Substitutions in a minibinder against an HPr phosphocarrier protein

The target is an HPr-family phosphocarrier protein from Oscillospiraceae.

Target sequence: MLSTLRVMGGGEMVSEEVTVLNLLGLHARPIAKLVKTLSGSGDSVSLWKGDHSADAKDIYQIMMLDAKCGDQLKVCVDGPDESKTLETVVELFRAKFNET

Starting design, a 90-residue minibinder: SREEDEAILRRLGGIPKAAPLLRRMFEIAAAIKTPEDARRSAAELARLAAEFQRELPEGPFDLSTEEGEDFVSTVLDKVFASLRKQLAKQ

Here is the predicted structure of the unmutated complex.
Amino acid sequence: MLSTLRVMGGGEMVSEEVTVLNLLGLHARPIAKLVKTLSGSGDSVSLWKGDHSADAKDIYQIMMLDAKCGDQLKVCVDGPDESKTLETVVELFRAKFNET
Amino acid sequence: SREEDEAILRRLGGIPKAAPLLRRMFEIAAAIKTPEDARRSAAELARLAAEFQRELPEGPFDLSTEEGEDFVSTVLDKVFASLRKQLAKQ
């Protein structure tokens, strides 16, 4: 008789759409804040602008999205704390990265 | 603008290695005119940016203070502007 141990991570990935609300968009400062916030997470986090994706832990990939104020992005998180990590990222966008 | 670039470089005049690195990055960025230029320059530009950040003293030039965040943000945005523009065309 065999039993399969299942590693209980976040299960399915989670995602949510966010809007870039800060006037300067995803320029280097908000990108650095996002990467810094995620640096302690074991979750996989990606940002999608249409068909273009970026690893949310990589400053240069996020800069390449060229996300401007008013752009909509999809945040995808997969990992052991995916719901909490997603909520954290969404709140950074909602708070406009503490910028105007 | 060229005036903004020179103002930034002037702030770095007391840090021997930082200004030459940034000047090189501005030169590379200014030479990016096509998506192919951008692809050829991306790795070198990123490598120079990492080296530049390592040469900066703590405080007004790093992410530990608001002034430093503003400085680093401004520099990285200017350095990568042309690259981002050209790569977005693909």

All structures and binding outcomes here come from computation, not measurement.

The starting design binds mainly through helix 4. Binder E69 and D70 form salt bridges with target R29, whose backbone hydrogen-bonds to binder S73. Binder L76 rests on target A28, and binder D77 hydrogen-bonds to target H27 and the A28 backbone. Further along, binder F80, L83 and L87 cover a hydrophobic patch formed by target Y60, M63 and M64, while binder R84 pairs with target D66. Helix 3 contributes A46, against target Y60.

Each mutant is made from the incumbent, the best design so far, and compared with it. Substitutions always refer to the binder.

1. L56M changes a helix 3 leucine with no steady target contact. The mutant ranks lower, and the starting design stays. No reliable pose emerges, so contacts cannot explain the result.

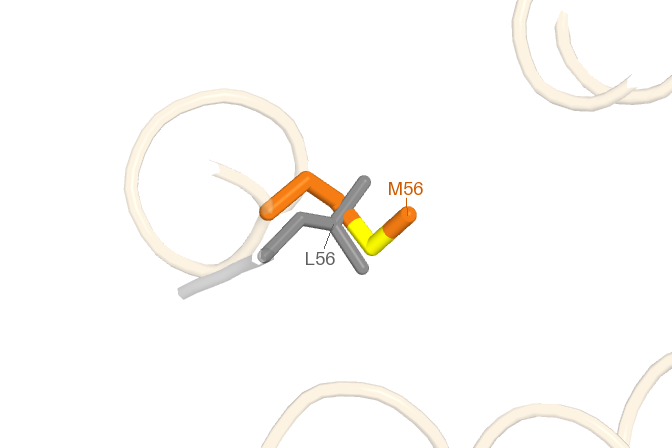
L56M on the earlier design's pose, with the old side chain gray and the new one orange; target residues, blue in these close-ups, are too distant to appear. Here and below, any dashes link polar atoms that lie close in one sampled model; the text goes by what most predictions agree on, which may be fewer bonds.

2. S64D and T65S alter neighboring loop residues, neither in regular contact with the target. Predicted affinity is higher, and this mutant becomes the incumbent. D64 forms a salt bridge with target K36, while S65 stays clear. Binder A49, A50 and Q53 now engage target Y60 in place of A46. The new charge pair is a plausible cause, though neither substitution is tested alone.

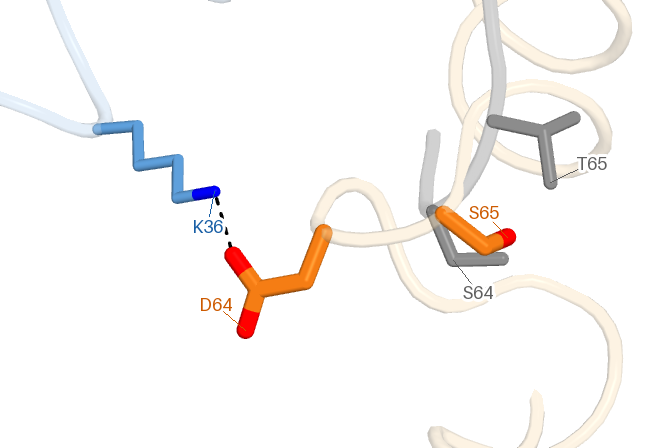
S64D and T65S, with target K36.

3. E69Q and S73N act on helix 4, where E69 pairs with target R29 and S73 lies against target A28 and R29. The modelled interaction gets much weaker, with no dependable pose. Glutamine gives up the charge that complements the arginine, and asparagine may crowd a spot suited to serine.

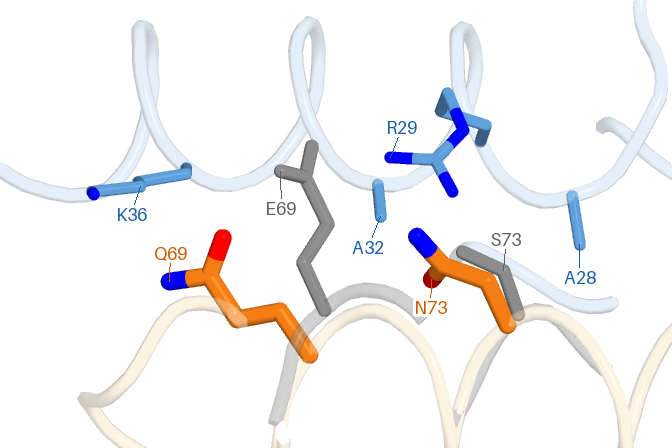
S73N and E69Q on the earlier design's pose, with target A28, R29, A32 and K36.

4. Q53I and R84N come next. Q53 hydrogen-bonds to target Y60; R84 pairs with target D66, leans on M63 and hydrogen-bonds to the L26 backbone. This mutant ranks far lower and cannot be placed with confidence. Isoleucine has no side-chain hydrogen-bonding group, and asparagine lacks arginine's reach and charge, so either could be responsible.

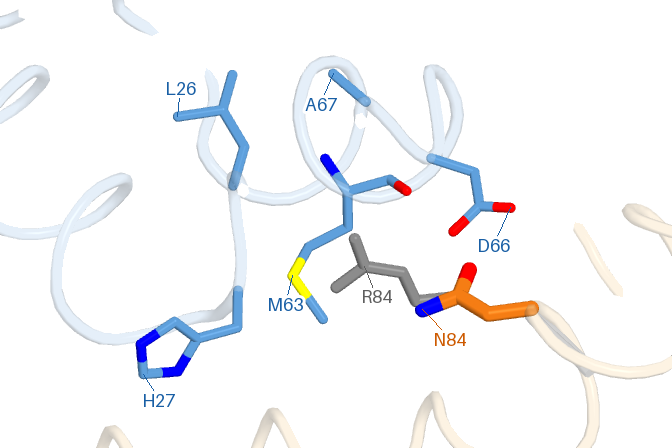
R84N on the earlier design's pose, with target L26, H27, M63, D66 and A67.

5. A50R lengthens a helix 3 residue that rests on target Y60. The substitution is predicted to be highly advantageous and is carried forward. R50 keeps the tyrosine contact and adds a salt bridge with target D58, while binder A46 returns to Y60. As the only substitution, it earns the credit, probably because it reaches an acid that alanine cannot pair with.

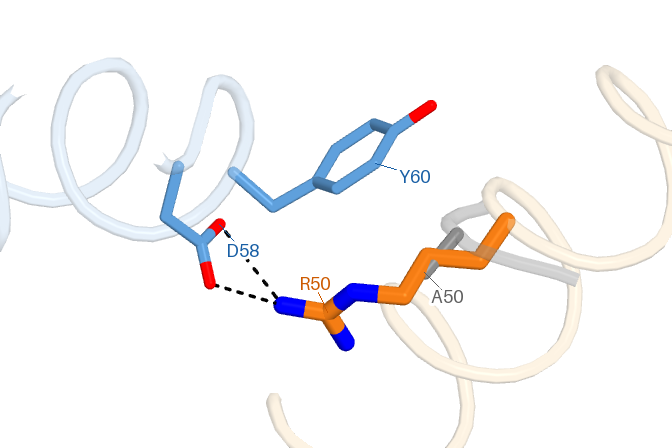
A50R, with target D58 and Y60.

6. R50Q replaces that arginine, with its links to target D58 and Y60, and L83P replaces a leucine grazing target M64. Predicted affinity is much lower. Q50 loses steady contact, P83 still grazes M64, and binder L76 leaves target A28. The lost salt bridge likely matters, but proline may also distort helix 4.

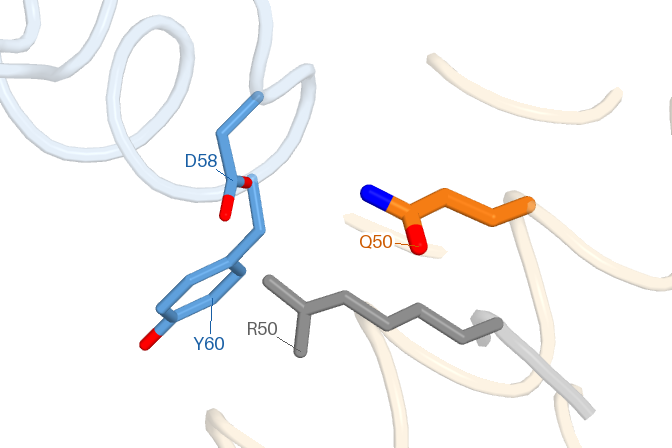
R50Q, with target D58 and Y60.

7. A42Q and E58K both fall in helix 3, where A42 sits against target M64 and E58 has no lasting target contact. The pair ranks higher, giving a new incumbent. Q42 only brushes target Y60 and K58 makes no steady contact, but the pose shifts. Binder Q53 trades its hydrogen bond to Y60 for packing on target V35 and hydrogen bonds to the backbone of target K57 and I59. The benefit seems to lie in this reseating, which cannot be assigned to either substitution.

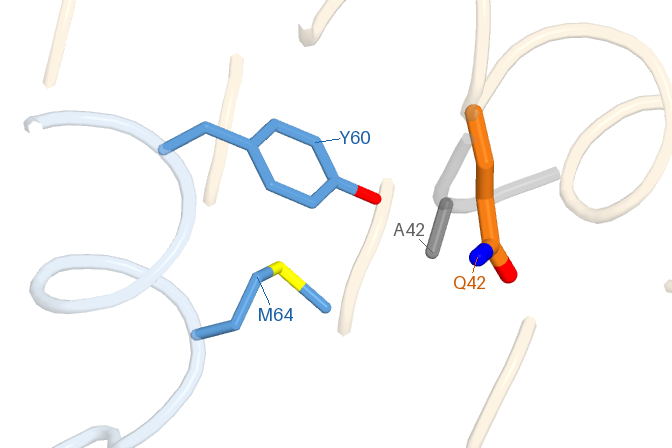
A42Q, with target Y60 and M64.

8. E55Q and K89A remove charges from residues that do not steadily touch the target. They are predicted to be tolerated, ranking about level, and the incumbent stays. Neither new residue engages the target, consistent with these charges contributing little.

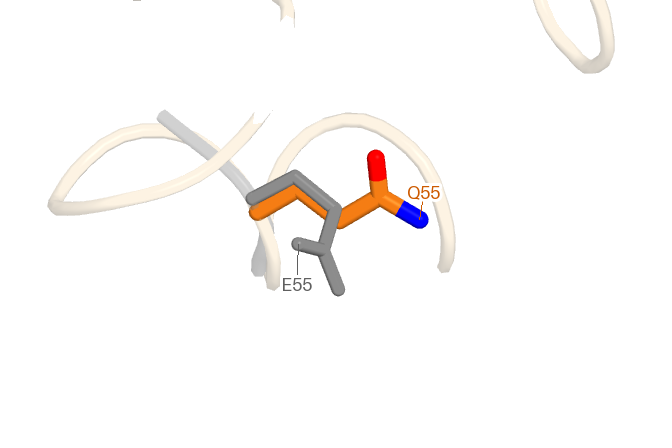
E55Q, with no target residue near enough to draw.

9. L56M is paired with P57L. In the incumbent, L56 now lies on target A32, and P57 skims target K36. The modelled interaction weakens sharply. M56 loses steady contact while L57 meets target S39. Binder D77 stops packing against target H27, and binder F80 and L83 lose parts of the hydrophobic patch. New contacts, including binder E69 with target K33, apparently do not compensate.

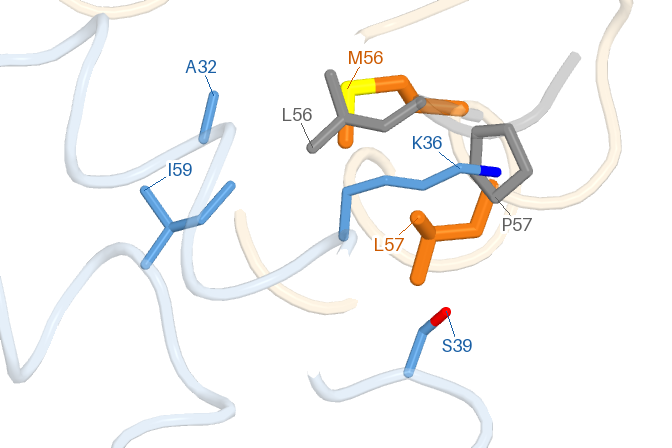
L56M and P57L, with target A32, K36, S39 and I59.

10. I15D puts a charge in place of a loop isoleucine with no steady target contact. It is predicted to be severely damaging. D15 makes no contact either, yet binder Q53 loses its hydrogen bond to target I59, and binder L56 leaves target A32. The effect looks indirect; the isoleucine may support the binder's own fold.

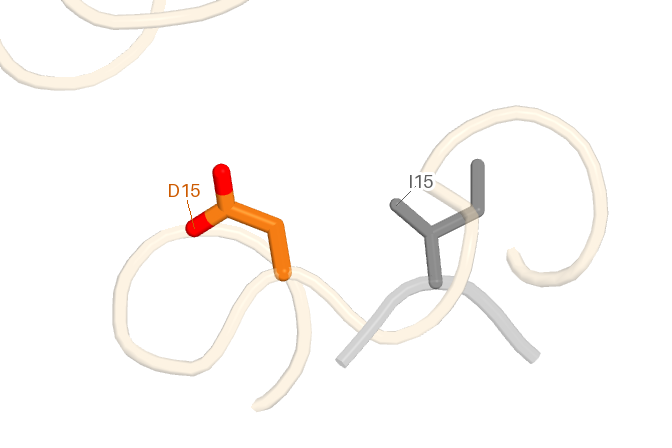
I15D, with the old binder laid onto the new pose and no target residue near enough to draw.

11. L56M is now tried alone, replacing the leucine on target A32. The mutant ranks far lower. M56 finds no steady partner, and binder Q53 and L83 slip off target V35 and Y60, respectively. Branched leucine may seat helix 3 better than flexible methionine in this setting.

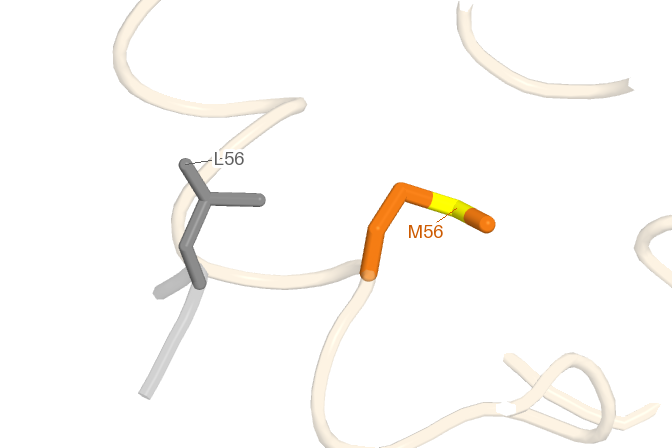
L56M, with the old binder laid onto the new pose and no target residue near enough to draw.

12. P57L and K89A change the proline skimming target K36 and a lysine without target contacts. Predicted affinity drops steeply. L57 only grazes target K36 and S39, while binder L56 loses target A32 and binder D77 loses target H27. Since K89A was tolerated in mutant 8, P57L is the likelier cause, perhaps because proline shapes the local backbone.

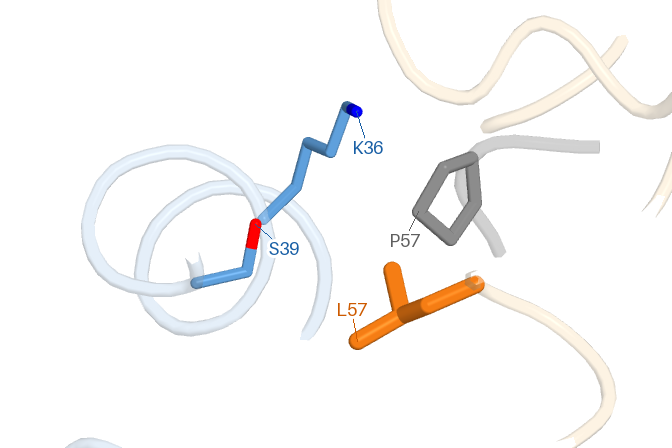
P57L, with target K36 and S39.

13. L45I accompanies P57L, so the residues replaced are those lightly touching target Y60 and K36, respectively. The combination is predicted to be very damaging. I45 settles against Y60, but binder L56 again leaves target A32, and binder D77 loses its hydrogen bond to target H27. These recurring losses point toward P57L, although it is never tested alone.

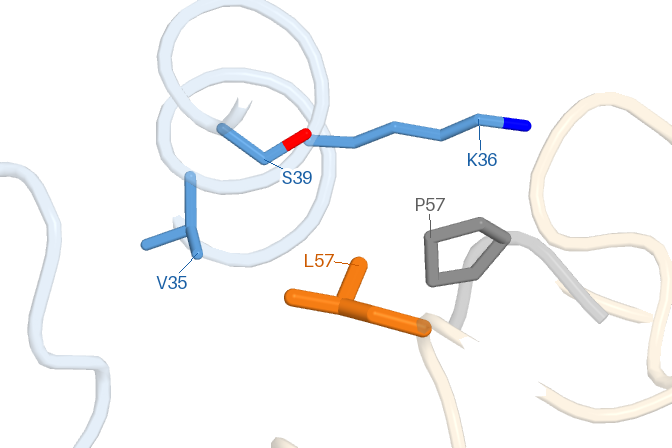
P57L, with target V35, K36 and S39.

14. L45I and L56M replace the leucines that brush target Y60 and rest on target A32. The modelled interaction is essentially unchanged, and the incumbent stays. I45 lies against Y60 and M56 finds target I59, while binder A49 and L83 lose Y60. Comparison with mutant 11 suggests that L45I offsets L56M, so the cost of methionine depends on its surroundings.

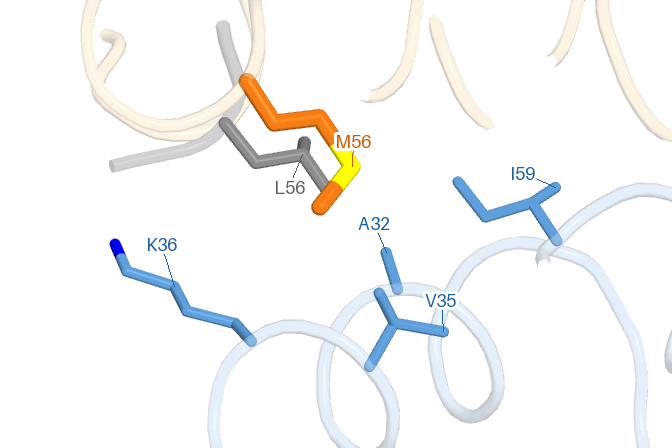
L56M, with target A32, V35, K36 and I59.

15. R50H and Q53V change the arginine paired with target D58 and the glutamine that contacts target V35 and the backbone of K57 and I59. The mutant ranks far lower, with no trustworthy pose. Histidine is shorter than arginine and mostly uncharged, and valine's side chain cannot hydrogen-bond, so helix 3 probably loses its polar anchors.

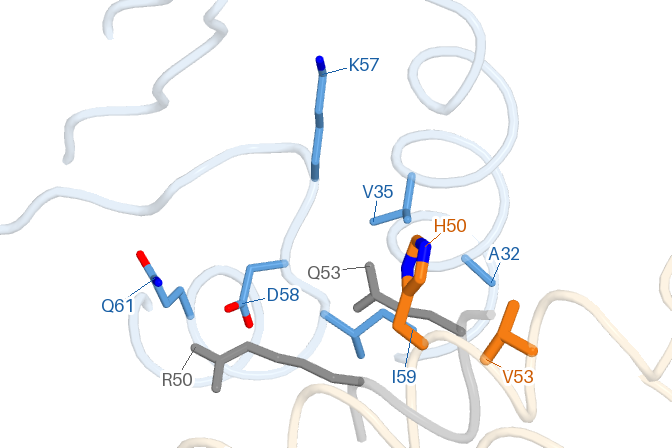
Q53V and R50H on the earlier design's pose, with target A32, V35, K57, D58, I59 and Q61.

16. L56A shortens the leucine on target A32, and F80Y adds a hydroxyl to the ring covering target Y60, M63 and M64. Predicted affinity is far lower. Y80 keeps those partners, but A56 loses contact and the pose shifts, moving binder E69 from target R29 to K36. Lost packing at position 56 or a poorly accommodated hydroxyl could be the cause.

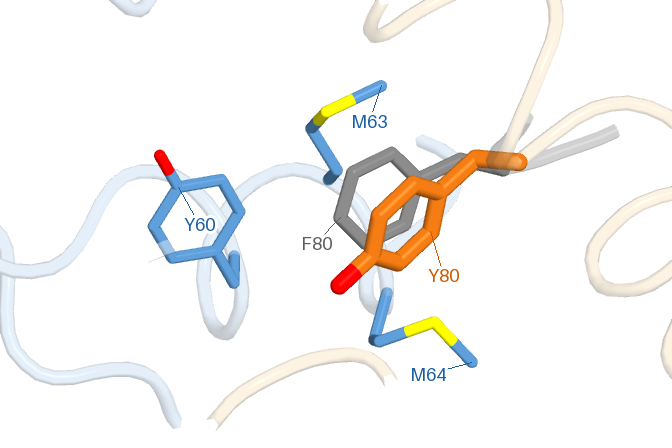
F80Y, with target Y60, M63 and M64.

17. D77S and R84H alter helix 4, where D77 hydrogen-bonds to target H27 and the A28 backbone, and R84 engages target D66, M64 and the M63 backbone. The modelled interaction becomes much weaker, and no convincing pose remains. Both replacements are shorter and largely uncharged, and probably cannot sustain these polar links.

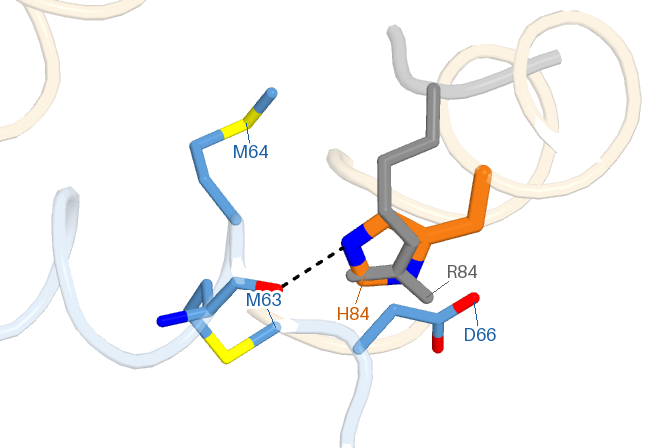
R84H, with target M63, M64 and D66.

18. Q53K replaces the glutamine held against target V35, K57 and I59, and L83A trims a leucine on target Y60 and M64. The pair is predicted to be strongly damaging. K53 merely brushes I59 and Y60, A83 keeps only M64, and the shifted pose separates binder E69 from target R29. Lysine cannot both donate and accept hydrogen bonds as glutamine does, and alanine covers less surface; both may contribute.

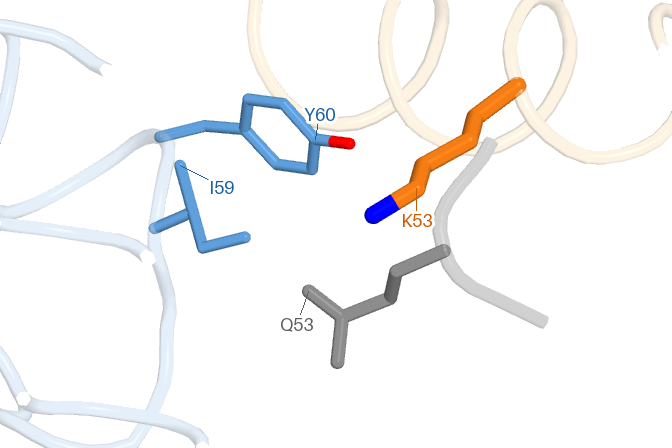
Q53K, with the old binder laid onto the new pose, and target I59 and Y60.

The best design overall is mutant 7, carrying A42Q, A50R, E58K, S64D and T65S. It ranks far higher than the start, and its interface is predicted with confidence.

Final sequence: SREEDEAILRRLGGIPKAAPLLRRMFEIAAAIKTPEDARRSQAELARLAREFQRELPKGPFDLDSEEGEDFVSTVLDKVFASLRKQLAKQ

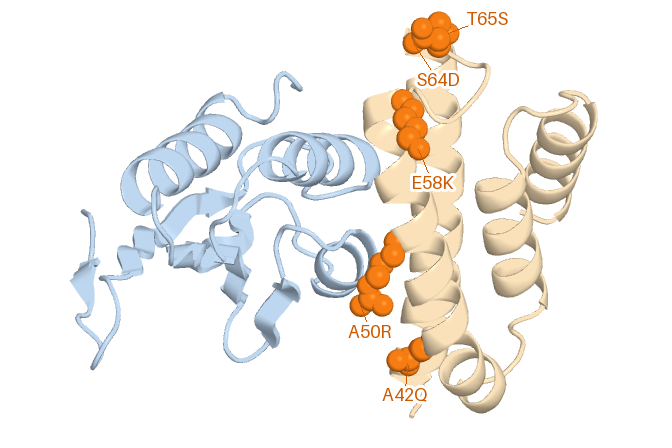
The final complex, with the target pale blue, the binder pale orange and side chains that differ from the start as orange spheres.

Against this target, the predictions favor a hydrophobic center bordered by matched polar groups. On helix 4, binder F80 and L83 cover target Y60 and M64, with F80 also reaching M63, and binder L76 covers target A28. Around them, the favored arrangement has acids at binder 69 and 70 for target R29, a small serine at 73, aspartate at 77 for target H27 and the A28 backbone, and arginine at 84 for target D66.

On helix 3, the clearest predicted gain is arginine at binder 50, facing target D58. Glutamine at 53 suits the target backbone at K57 and I59, leucine at 56 fits against target A32, and alanines at 46 and 49 lie against target Y60. Binder D64 arrives with a predicted gain, but its bridge to target K36 is not among the final contacts.

The predictions disfavor shortening or neutralizing the polar anchors, replacing binder P57 with leucine, placing proline within helix 4, and putting an acid at binder 15, even though that position makes no steady target contact. Most of these warnings rest on paired substitutions, so the share of each residue remains uncertain.